Researcher: The target is a universal stress protein from Neptuniibacter: MFKKVLVPIDLQDPAGAKRSLTTVAEYSSDDVELHLMSVLPGYQMPMVASYFPKEAVAKALSAMKQELKTLAGNILGDREFSVEVCEGKAHQAIVKHAGEIGADLIIIGAQKHGAVEKMMLGTVTAKVTERAKCSVLVLKS

The starting binder is a nanobody: QVQLVESGGGLVQVGGSLRLSCVVSGSSFRLYDIGWYRQAPGKRREMVADITYNGNTDYAGSVKGRFTISRDNAKKTSYLQMNNVKPEDTGVYYCRLDRAKDYWGQGTQVTVSS

Predicted starting complex, target first:
């Protein structure tokens, strides 16, 4: 029985986020610790990243945290959950955070865009499945 | 019905110490960041200290080195240890539970006298 579940949420795909959160809410008991995370996307280091103020990154992470809290709160109601936001490569951040919290399950969507992409595992999902030290549940909508 | 109750405030002399407590009910507590804020008369509420659900701390520059935030998840309680207090530490101290929306306590008064 899984006790600690990590659910990475892509804030650029609110419909996918809603499906994942609704699924987790419907099929996990309240005894399961629910941990949500989002990653500032793979665009975190464009070629001109050295011109990007460090304060702007901190502001973006703070805004992402608030957005995740609001989205999840609207869907999950009184269900309790933690929130974490990270900058970096999504699969690396997900695997690292899963280890830090001692997650025994990662629940992740198969693809974040389009009907064609929903039929295939995305790069993030594939890499998380390959590298995670715990079980991974891939949600196919 | 999440409730936060601060206690431990009162009168303290400059250079003295005081320990505030925030007891949280109606919540798992261990899943959430908790923080202490203060408000002096006529001023905006300001962050004093924050502790994340996994134990990382952050402090306002004006209190760093003098105040220590901690949490006891078994007791659903956060503590703010205030050492070497100064007159500018006077104000109402609030705890905040960082859930989907913010929950606040009603506050406890700290008055630093010379």
């Amino acid at each position: 029985m899984f006790k600690k579940v990590l659910v990475p949420i892509d804030l650029q795909d609110p419909a996918g986020a809603k499906r994942s959160l609704t699924t987790v809410a419907e099929y996990s008991s309240d005894d399961v610790e629910l941990h949500l995370m989002s990653v500032l996307p793979g665009y975190q280091m464009p070629m001109v990243a050295s011109y990007f103020p460090k304060e702007a990154v901190a502001k973006a992470l703070s805004a992402m945290k608030q957005e995740l809290k609001t989205l999840a709160g609207n869907i999950l109601g009184d269900r309790e959950f933690s929130v974490e936001v990270c900058e970096g490569k999504a699969h690396q951040a997900i695997v690292k955070h899963a280890g830090e919290i001692g997650a025994d399950l990662i629940i992740i969507g198969a693809q974040k865009h389009g009907a064609v992409e929903k039929m295939m595992l995305g790069t993030v999902t594939a890499k998380v499945t390959e590298r995670a030290k715990c079980s991974v549940l891939v949600l196919k909508s | 019905q999440v409730q936060l109750v601060e206690s431990g405030g009162g009168l303290v002399q400059v250079g003295g110490s005081l320990r505030l407590s925030c007891v949280v009910s109606g919540s798992s507590f261990r899943l959430y960041d908790i923080g202490w804020y203060r408000q002096a008369p006529g001023k905006r509420r300001e962050m004093v200290a924050d502790i994340t659900y996994n134990g990382n701390t952050d402090y306002a520059g004006s209190v760093k080195g003098r105040f220590t935030i901690s949490r006891d998840n078994a007791k659903k309680t956060s503590y703010l240890q205030m050492n070497n207090v100064k007159p500018e530490d006077t104000g109402v101290y609030y705890c905040r539970l960082d859930r989907a929306k913010d929950y606040w306590g009603q506050g406890t008064q700290v008055t630093v006298s010379s």

Where do they meet?

Modeller: The binder's CDR1 lies against an acidic stretch of strand and loop, around target Glu33 and Glu80. CDR2 reaches target Ser82 and His97, while acidic binder residues face Lys65 and Lys69 on a target helix. Numbering is sequential along each chain, with no antibody scheme. All structures and effects here come from comparing computed models, not from measurement.

Researcher: Binder Ser27, in CDR1, hydrogen-bonds to target Glu80. What does p.Ser27Tyr do?

Modeller: It is expected to hurt, and the mutant has no reliable placement on the target. Tyrosine keeps a hydroxyl but holds it much farther out, probably beyond the reach of that bond.

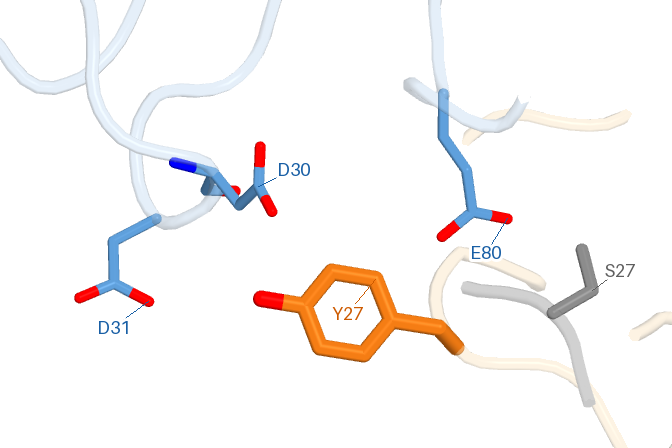
Binder p.Ser27Tyr is overlaid on the earlier pose near target Asp30, Asp31 and Glu80, with the old side chain gray, the new one orange and target residues blue. In every panel, a dashed line is a polar contact in that particular model; the text counts only contacts that most of the models share.

Researcher: And p.Asp33Glu? That CDR1 aspartate forms a salt bridge with target Lys65.

Modeller: The modelled interaction gets weaker, and the pose becomes uncertain. Since the charge is unchanged, the bridge may depend on aspartate's shorter reach.

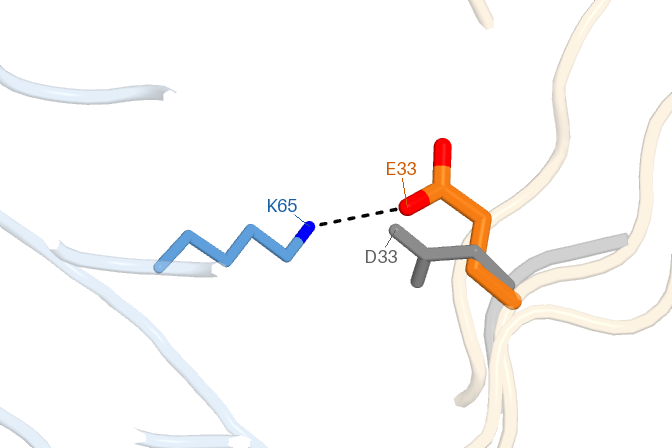
Binder p.Asp33Glu is shown with target Lys65.

Researcher: In CDR3, binder Arg99 packs and forms a salt bridge with target Glu80, and its backbone hydrogen-bonds to target Lys69. What about p.Arg99Lys?

Modeller: That is predicted to be neutral, so arginine stays. Lysine keeps the bridge and the backbone bond but loses the packing, suggesting that the charge matters more than the packing does.

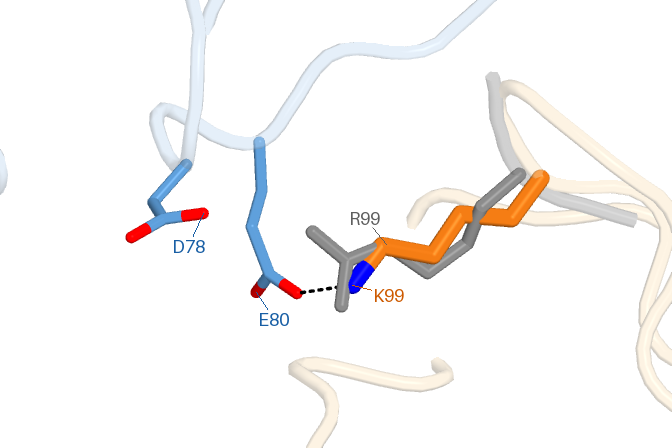
Binder p.Arg99Lys appears beside target Asp78 and Glu80.

Researcher: Binder Leu31 in CDR1 rests against target Glu33, Glu80 and Phe81. How does p.Leu31Lys fare?

Modeller: It is predicted to diminish binding sharply, with no dependable pose. Despite the acids nearby, this spot seems to need nonpolar packing, and partly burying a charge is costly.

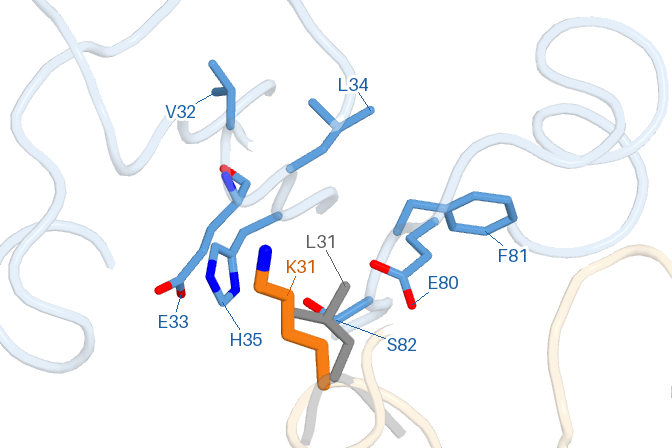
Binder p.Leu31Lys is shown among target residues including Glu33, Glu80 and Phe81.

Researcher: Next door, binder Tyr32 packs against target Glu80 and hydrogen-bonds to the backbone of target Phe81. What happens with p.Tyr32Gly?

Modeller: The modelled interaction gets much weaker, and the binder's position is unresolved. Glycine has no side chain to supply either contact, and it may also loosen CDR1.

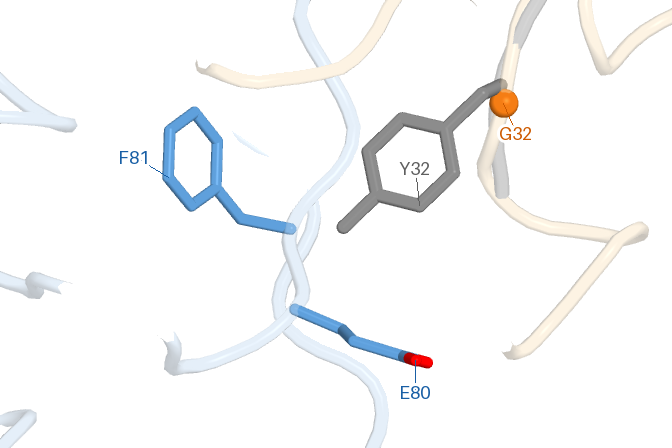
Binder p.Tyr32Gly is shown with target Glu80 and Phe81.

Researcher: What if that same tyrosine takes p.Tyr32Lys?

Modeller: This is predicted to be strongly deleterious, again without a trustworthy pose. A positive charge near target Glu80 apparently cannot replace a flat ring with a precisely placed hydroxyl.

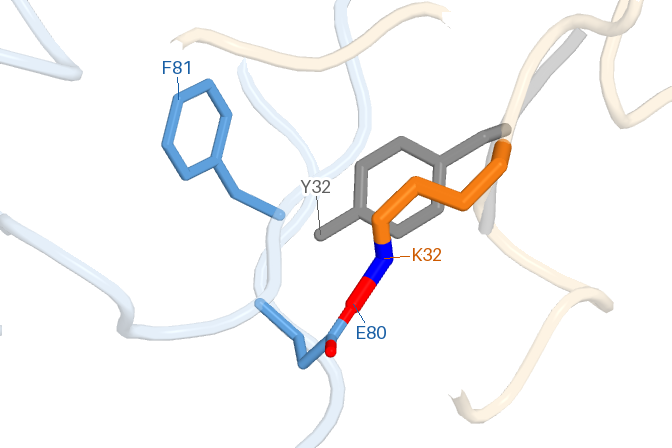
Binder p.Tyr32Lys appears next to target Glu80 and Phe81.

Researcher: Binder Asp98, in CDR3, forms salt bridges with target Lys65 and Lys69. What is the effect of p.Asp98Trp?

Modeller: It is expected to hurt badly, and no convincing complex emerges. A bulky neutral ring can make neither bridge and may crowd the target helix.

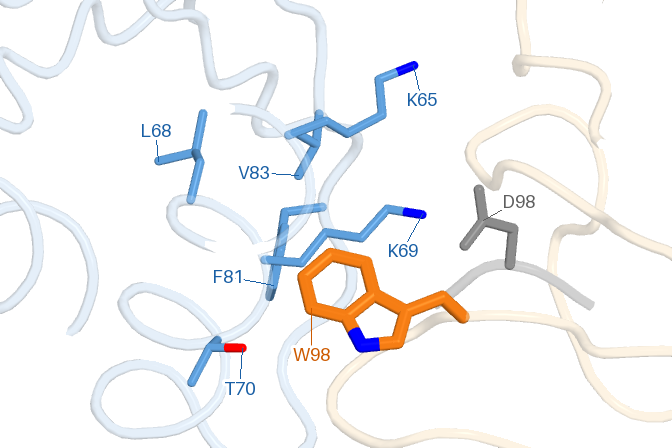
Binder p.Asp98Trp is shown with target residues including Lys65, Lys69 and Phe81.

Researcher: Consider p.Tyr32Lys with p.Arg96Thr. The binder's tyrosine touches target Glu80 and Phe81, and its CDR3 arginine sits near a like charge, target Lys69.

Modeller: The pair is predicted to diminish binding greatly, leaving the pose in doubt. The lysine change does that alone, so all we learn about threonine is that it offers no rescue.

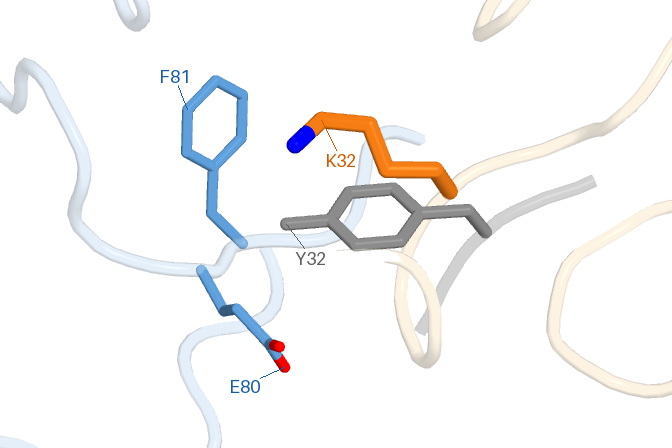
Binder p.Tyr32Lys, from the double mutant, is shown with target Glu80 and Phe81.

Researcher: Back in CDR1, binder Arg30 packs against target Glu33 and pairs with its charge. What about p.Arg30Tyr?

Modeller: The modelled interaction gets weaker, with no well-defined arrangement. Tyrosine could still pack, but it cannot form the salt bridge, which is the likely loss.

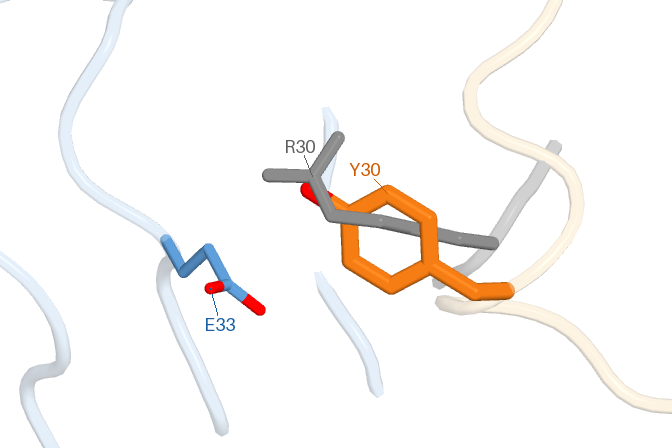
Binder p.Arg30Tyr appears beside target Glu33.

Researcher: How about p.Arg96His, changing only the binder arginine near target Lys69?

Modeller: It is predicted to be deleterious, and the placement is unreliable. A mostly neutral histidine should ease repulsion, so the contacts don't explain this. Perhaps the arginine supports the shape of CDR3.

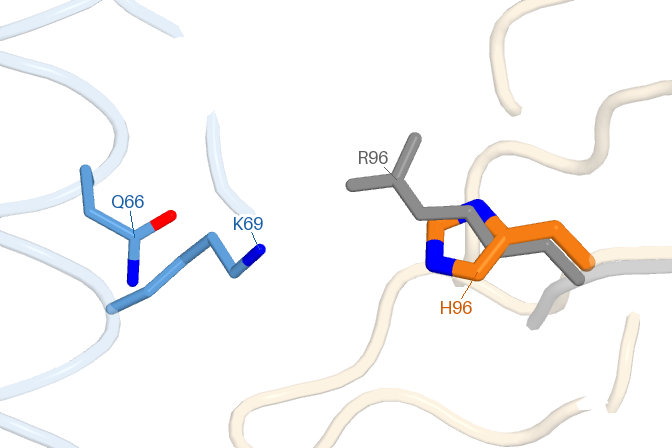
Binder p.Arg96His is shown with target Gln66 and Lys69.

Researcher: Take p.Tyr32Gly plus p.Asp33Tyr. The old binder residues contact target Glu80 and Phe81, and target Lys65, respectively.

Modeller: Together they are expected to hurt severely, and no firm pose is found. Both the tyrosine's contacts and the aspartate's charge are removed. Glycine alone is already very damaging in the models, so the second change's share is unknown.

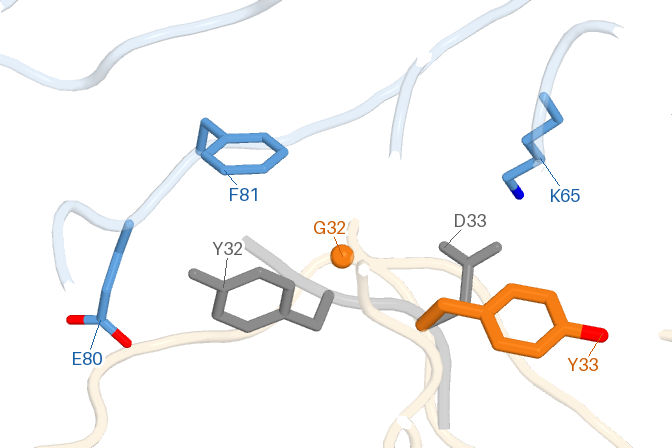
Binder p.Tyr32Gly and p.Asp33Tyr are overlaid on the earlier pose near target Lys65, Glu80 and Phe81.

Researcher: What of p.Ser27Tyr with p.Ser28Arg? Both binder serines hydrogen-bond to target Glu80, Ser28 through its backbone as well.

Modeller: This mutant is predicted to diminish binding, and its docking is uncertain. The tyrosine change is unfavorable by itself, so arginine cannot be judged separately.

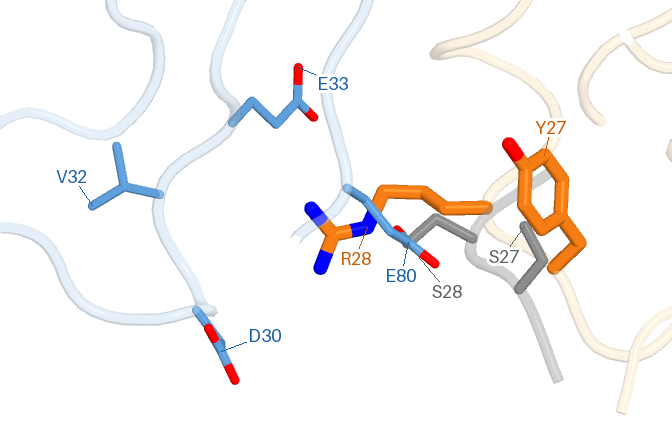
Binder p.Ser27Tyr and p.Ser28Arg are shown with target Asp30, Val32, Glu33 and Glu80.

Researcher: And p.Ser28Lys alone, at that same serine bonded to target Glu80?

Modeller: It is predicted to boost binding, and this becomes the best design so far. Binder Lys28 gives up serine's side-chain bond but keeps the backbone bond to target Glu80, packs against that residue and hydrogen-bonds to the backbone of target Asp30. Its length probably supplies the extra reach, and its charge suits the acidic loops.

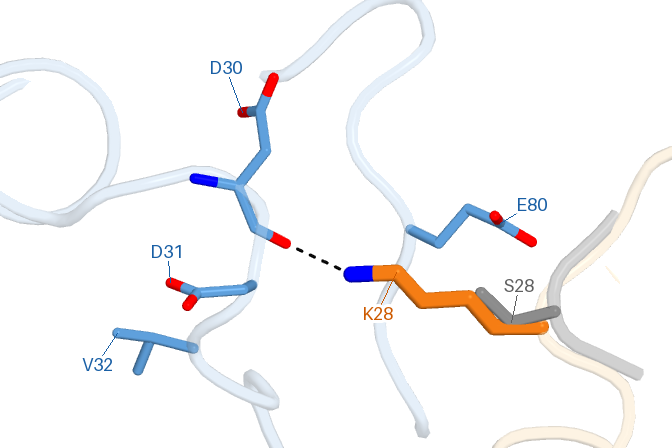
Binder p.Ser28Lys appears among target Asp30, Asp31, Val32 and Glu80.

Researcher: In that design, binder Leu31 touches target Glu33, Glu80, Phe81 and Ser82. What does p.Leu31Gln do?

Modeller: The modelled interaction gets far weaker, without a credible pose. Glutamine is uncharged and near leucine's size, which suggests that polarity itself is unwelcome here.

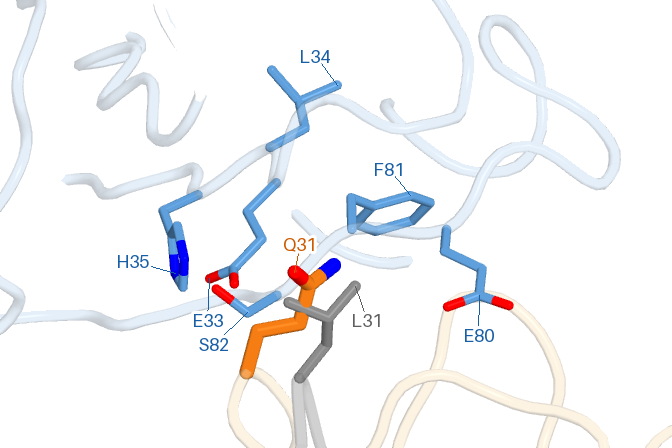
Binder p.Leu31Gln is shown with target residues including Glu33, Glu80, Phe81 and Ser82.

Researcher: Suppose p.Lys28Gly accompanies p.Leu31Tyr. The binder's lysine engages target Asp30 and Glu80, and its leucine occupies that same packing site.

Modeller: The combination is predicted to be highly deleterious, and the complex is poorly defined. Glycine removes the lysine's side-chain contacts, while tyrosine brings bulk and a polar tip. Either or both could be responsible.

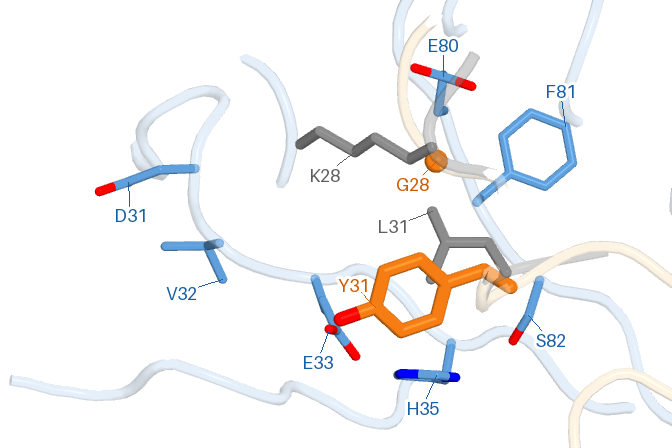
Binder p.Lys28Gly and p.Leu31Tyr are overlaid on the earlier pose near target residues including Glu33, Glu80 and Phe81.

Researcher: In CDR2, binder Asn54 only grazes target His97. What about p.Asn54Arg?

Modeller: That is expected to help, and it joins Lys28 in the best design so far. Binder Arg54 forms salt bridges with target Glu84 and Glu100, and packs against His97 and Glu100. A long, positive side chain likely reaches acids that asparagine leaves unused.

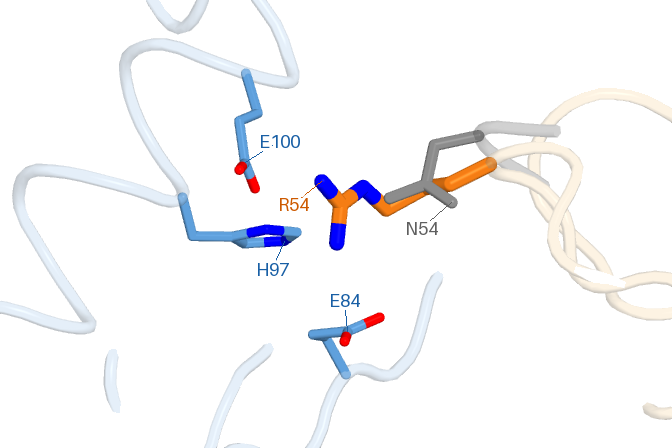
Binder p.Asn54Arg is shown with target Glu84, His97 and Glu100.

Researcher: With binder Leu31 still against target Glu33, Glu80, Phe81 and Ser82, how does p.Leu31Phe fare?

Modeller: It is expected to hurt, so leucine stays. The ring keeps those contacts and adds target His35, but binder Arg54 loses its packing on target Glu100. The extra bulk may shift the binder, so a local gain can carry a cost elsewhere.

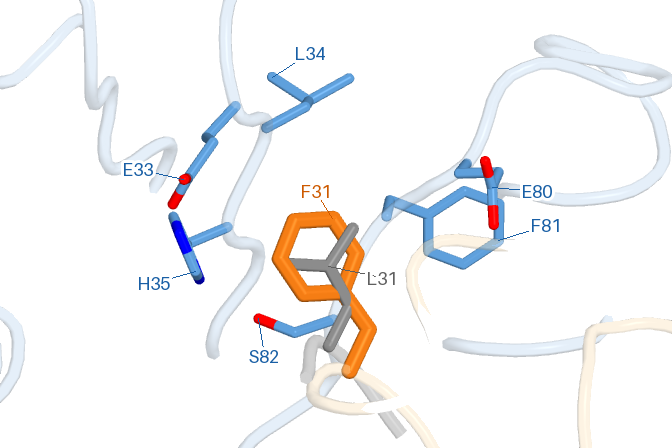
Binder p.Leu31Phe appears among target residues including Glu33, His35, Glu80 and Phe81.

Researcher: What about p.Arg30Lys with p.Tyr53Trp? Binder Arg30 forms a salt bridge with target Glu33, while Tyr53 in CDR2 packs on target Ser82 and hydrogen-bonds to target His97.

Modeller: The pair is predicted to be beneficial, and both changes are kept. Binder Lys30 preserves the bridge. Binder Trp53 packs against target His35, Ser82, His97 and Ile101, and hydrogen-bonds to target Glu84 and the Val83 backbone. Binder Arg54 also gains a hydrogen bond to target His97. The broader ring plausibly fills the space between strand and helix, but neither change appears alone, so the credit cannot be divided.

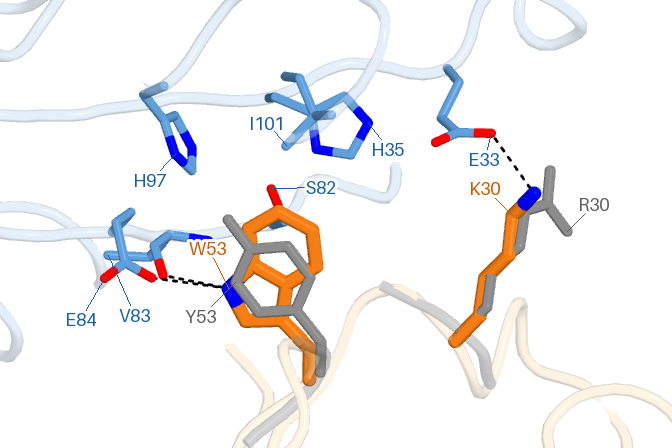
Binder p.Arg30Lys and p.Tyr53Trp are shown with target residues including Glu33, His35, Glu84 and His97.

Researcher: Which design is best overall?

Modeller: The one carrying p.Ser28Lys, p.Arg30Lys, p.Tyr53Trp and p.Asn54Arg. It is predicted to bind much better than the start, though its modelled interface is only moderately certain.

Its sequence is: QVQLVESGGGLVQVGGSLRLSCVVSGSKFKLYDIGWYRQAPGKRREMVADITWRGNTDYAGSVKGRFTISRDNAKKTSYLQMNNVKPEDTGVYYCRLDRAKDYWGQGTQVTVSS

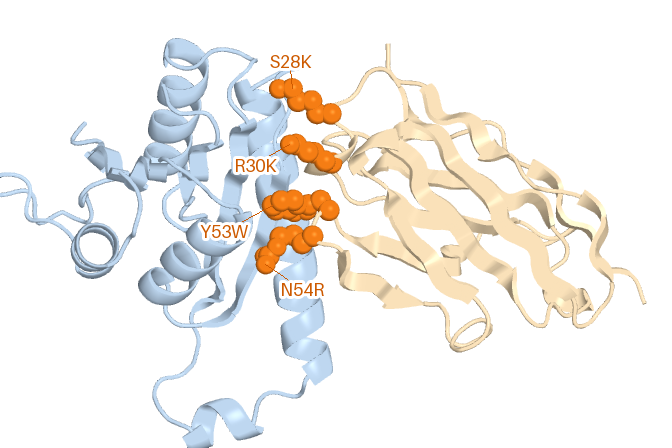
The whole final complex shows the target in pale blue, the binder in pale orange and the changed side chains as orange spheres.

Researcher: So what does this target want from a binder?

Modeller: The predictions favor a core of binder Leu31 and Tyr32 against target Glu80 and Phe81: a medium-sized nonpolar side chain beside a ring that can hydrogen-bond. Binder Ser27 is better left small.

Around that core, they favor matched charges. Positive binder residues at 28, 30, 54 and 99 face the target's acidic patches, while binder Asp33 and Asp98 meet target Lys65 and, for Asp98, Lys69. The best model also has a broad aromatic at binder position 53, near target His35 and Ile101.

They disfavor polar or bulkier residues at binder position 31, loss of the ring at 32, a longer acid at 33, and aromatics in place of the charges at 30 or 98. Even binder Arg96, despite its like-charged target neighbor, is favored over histidine.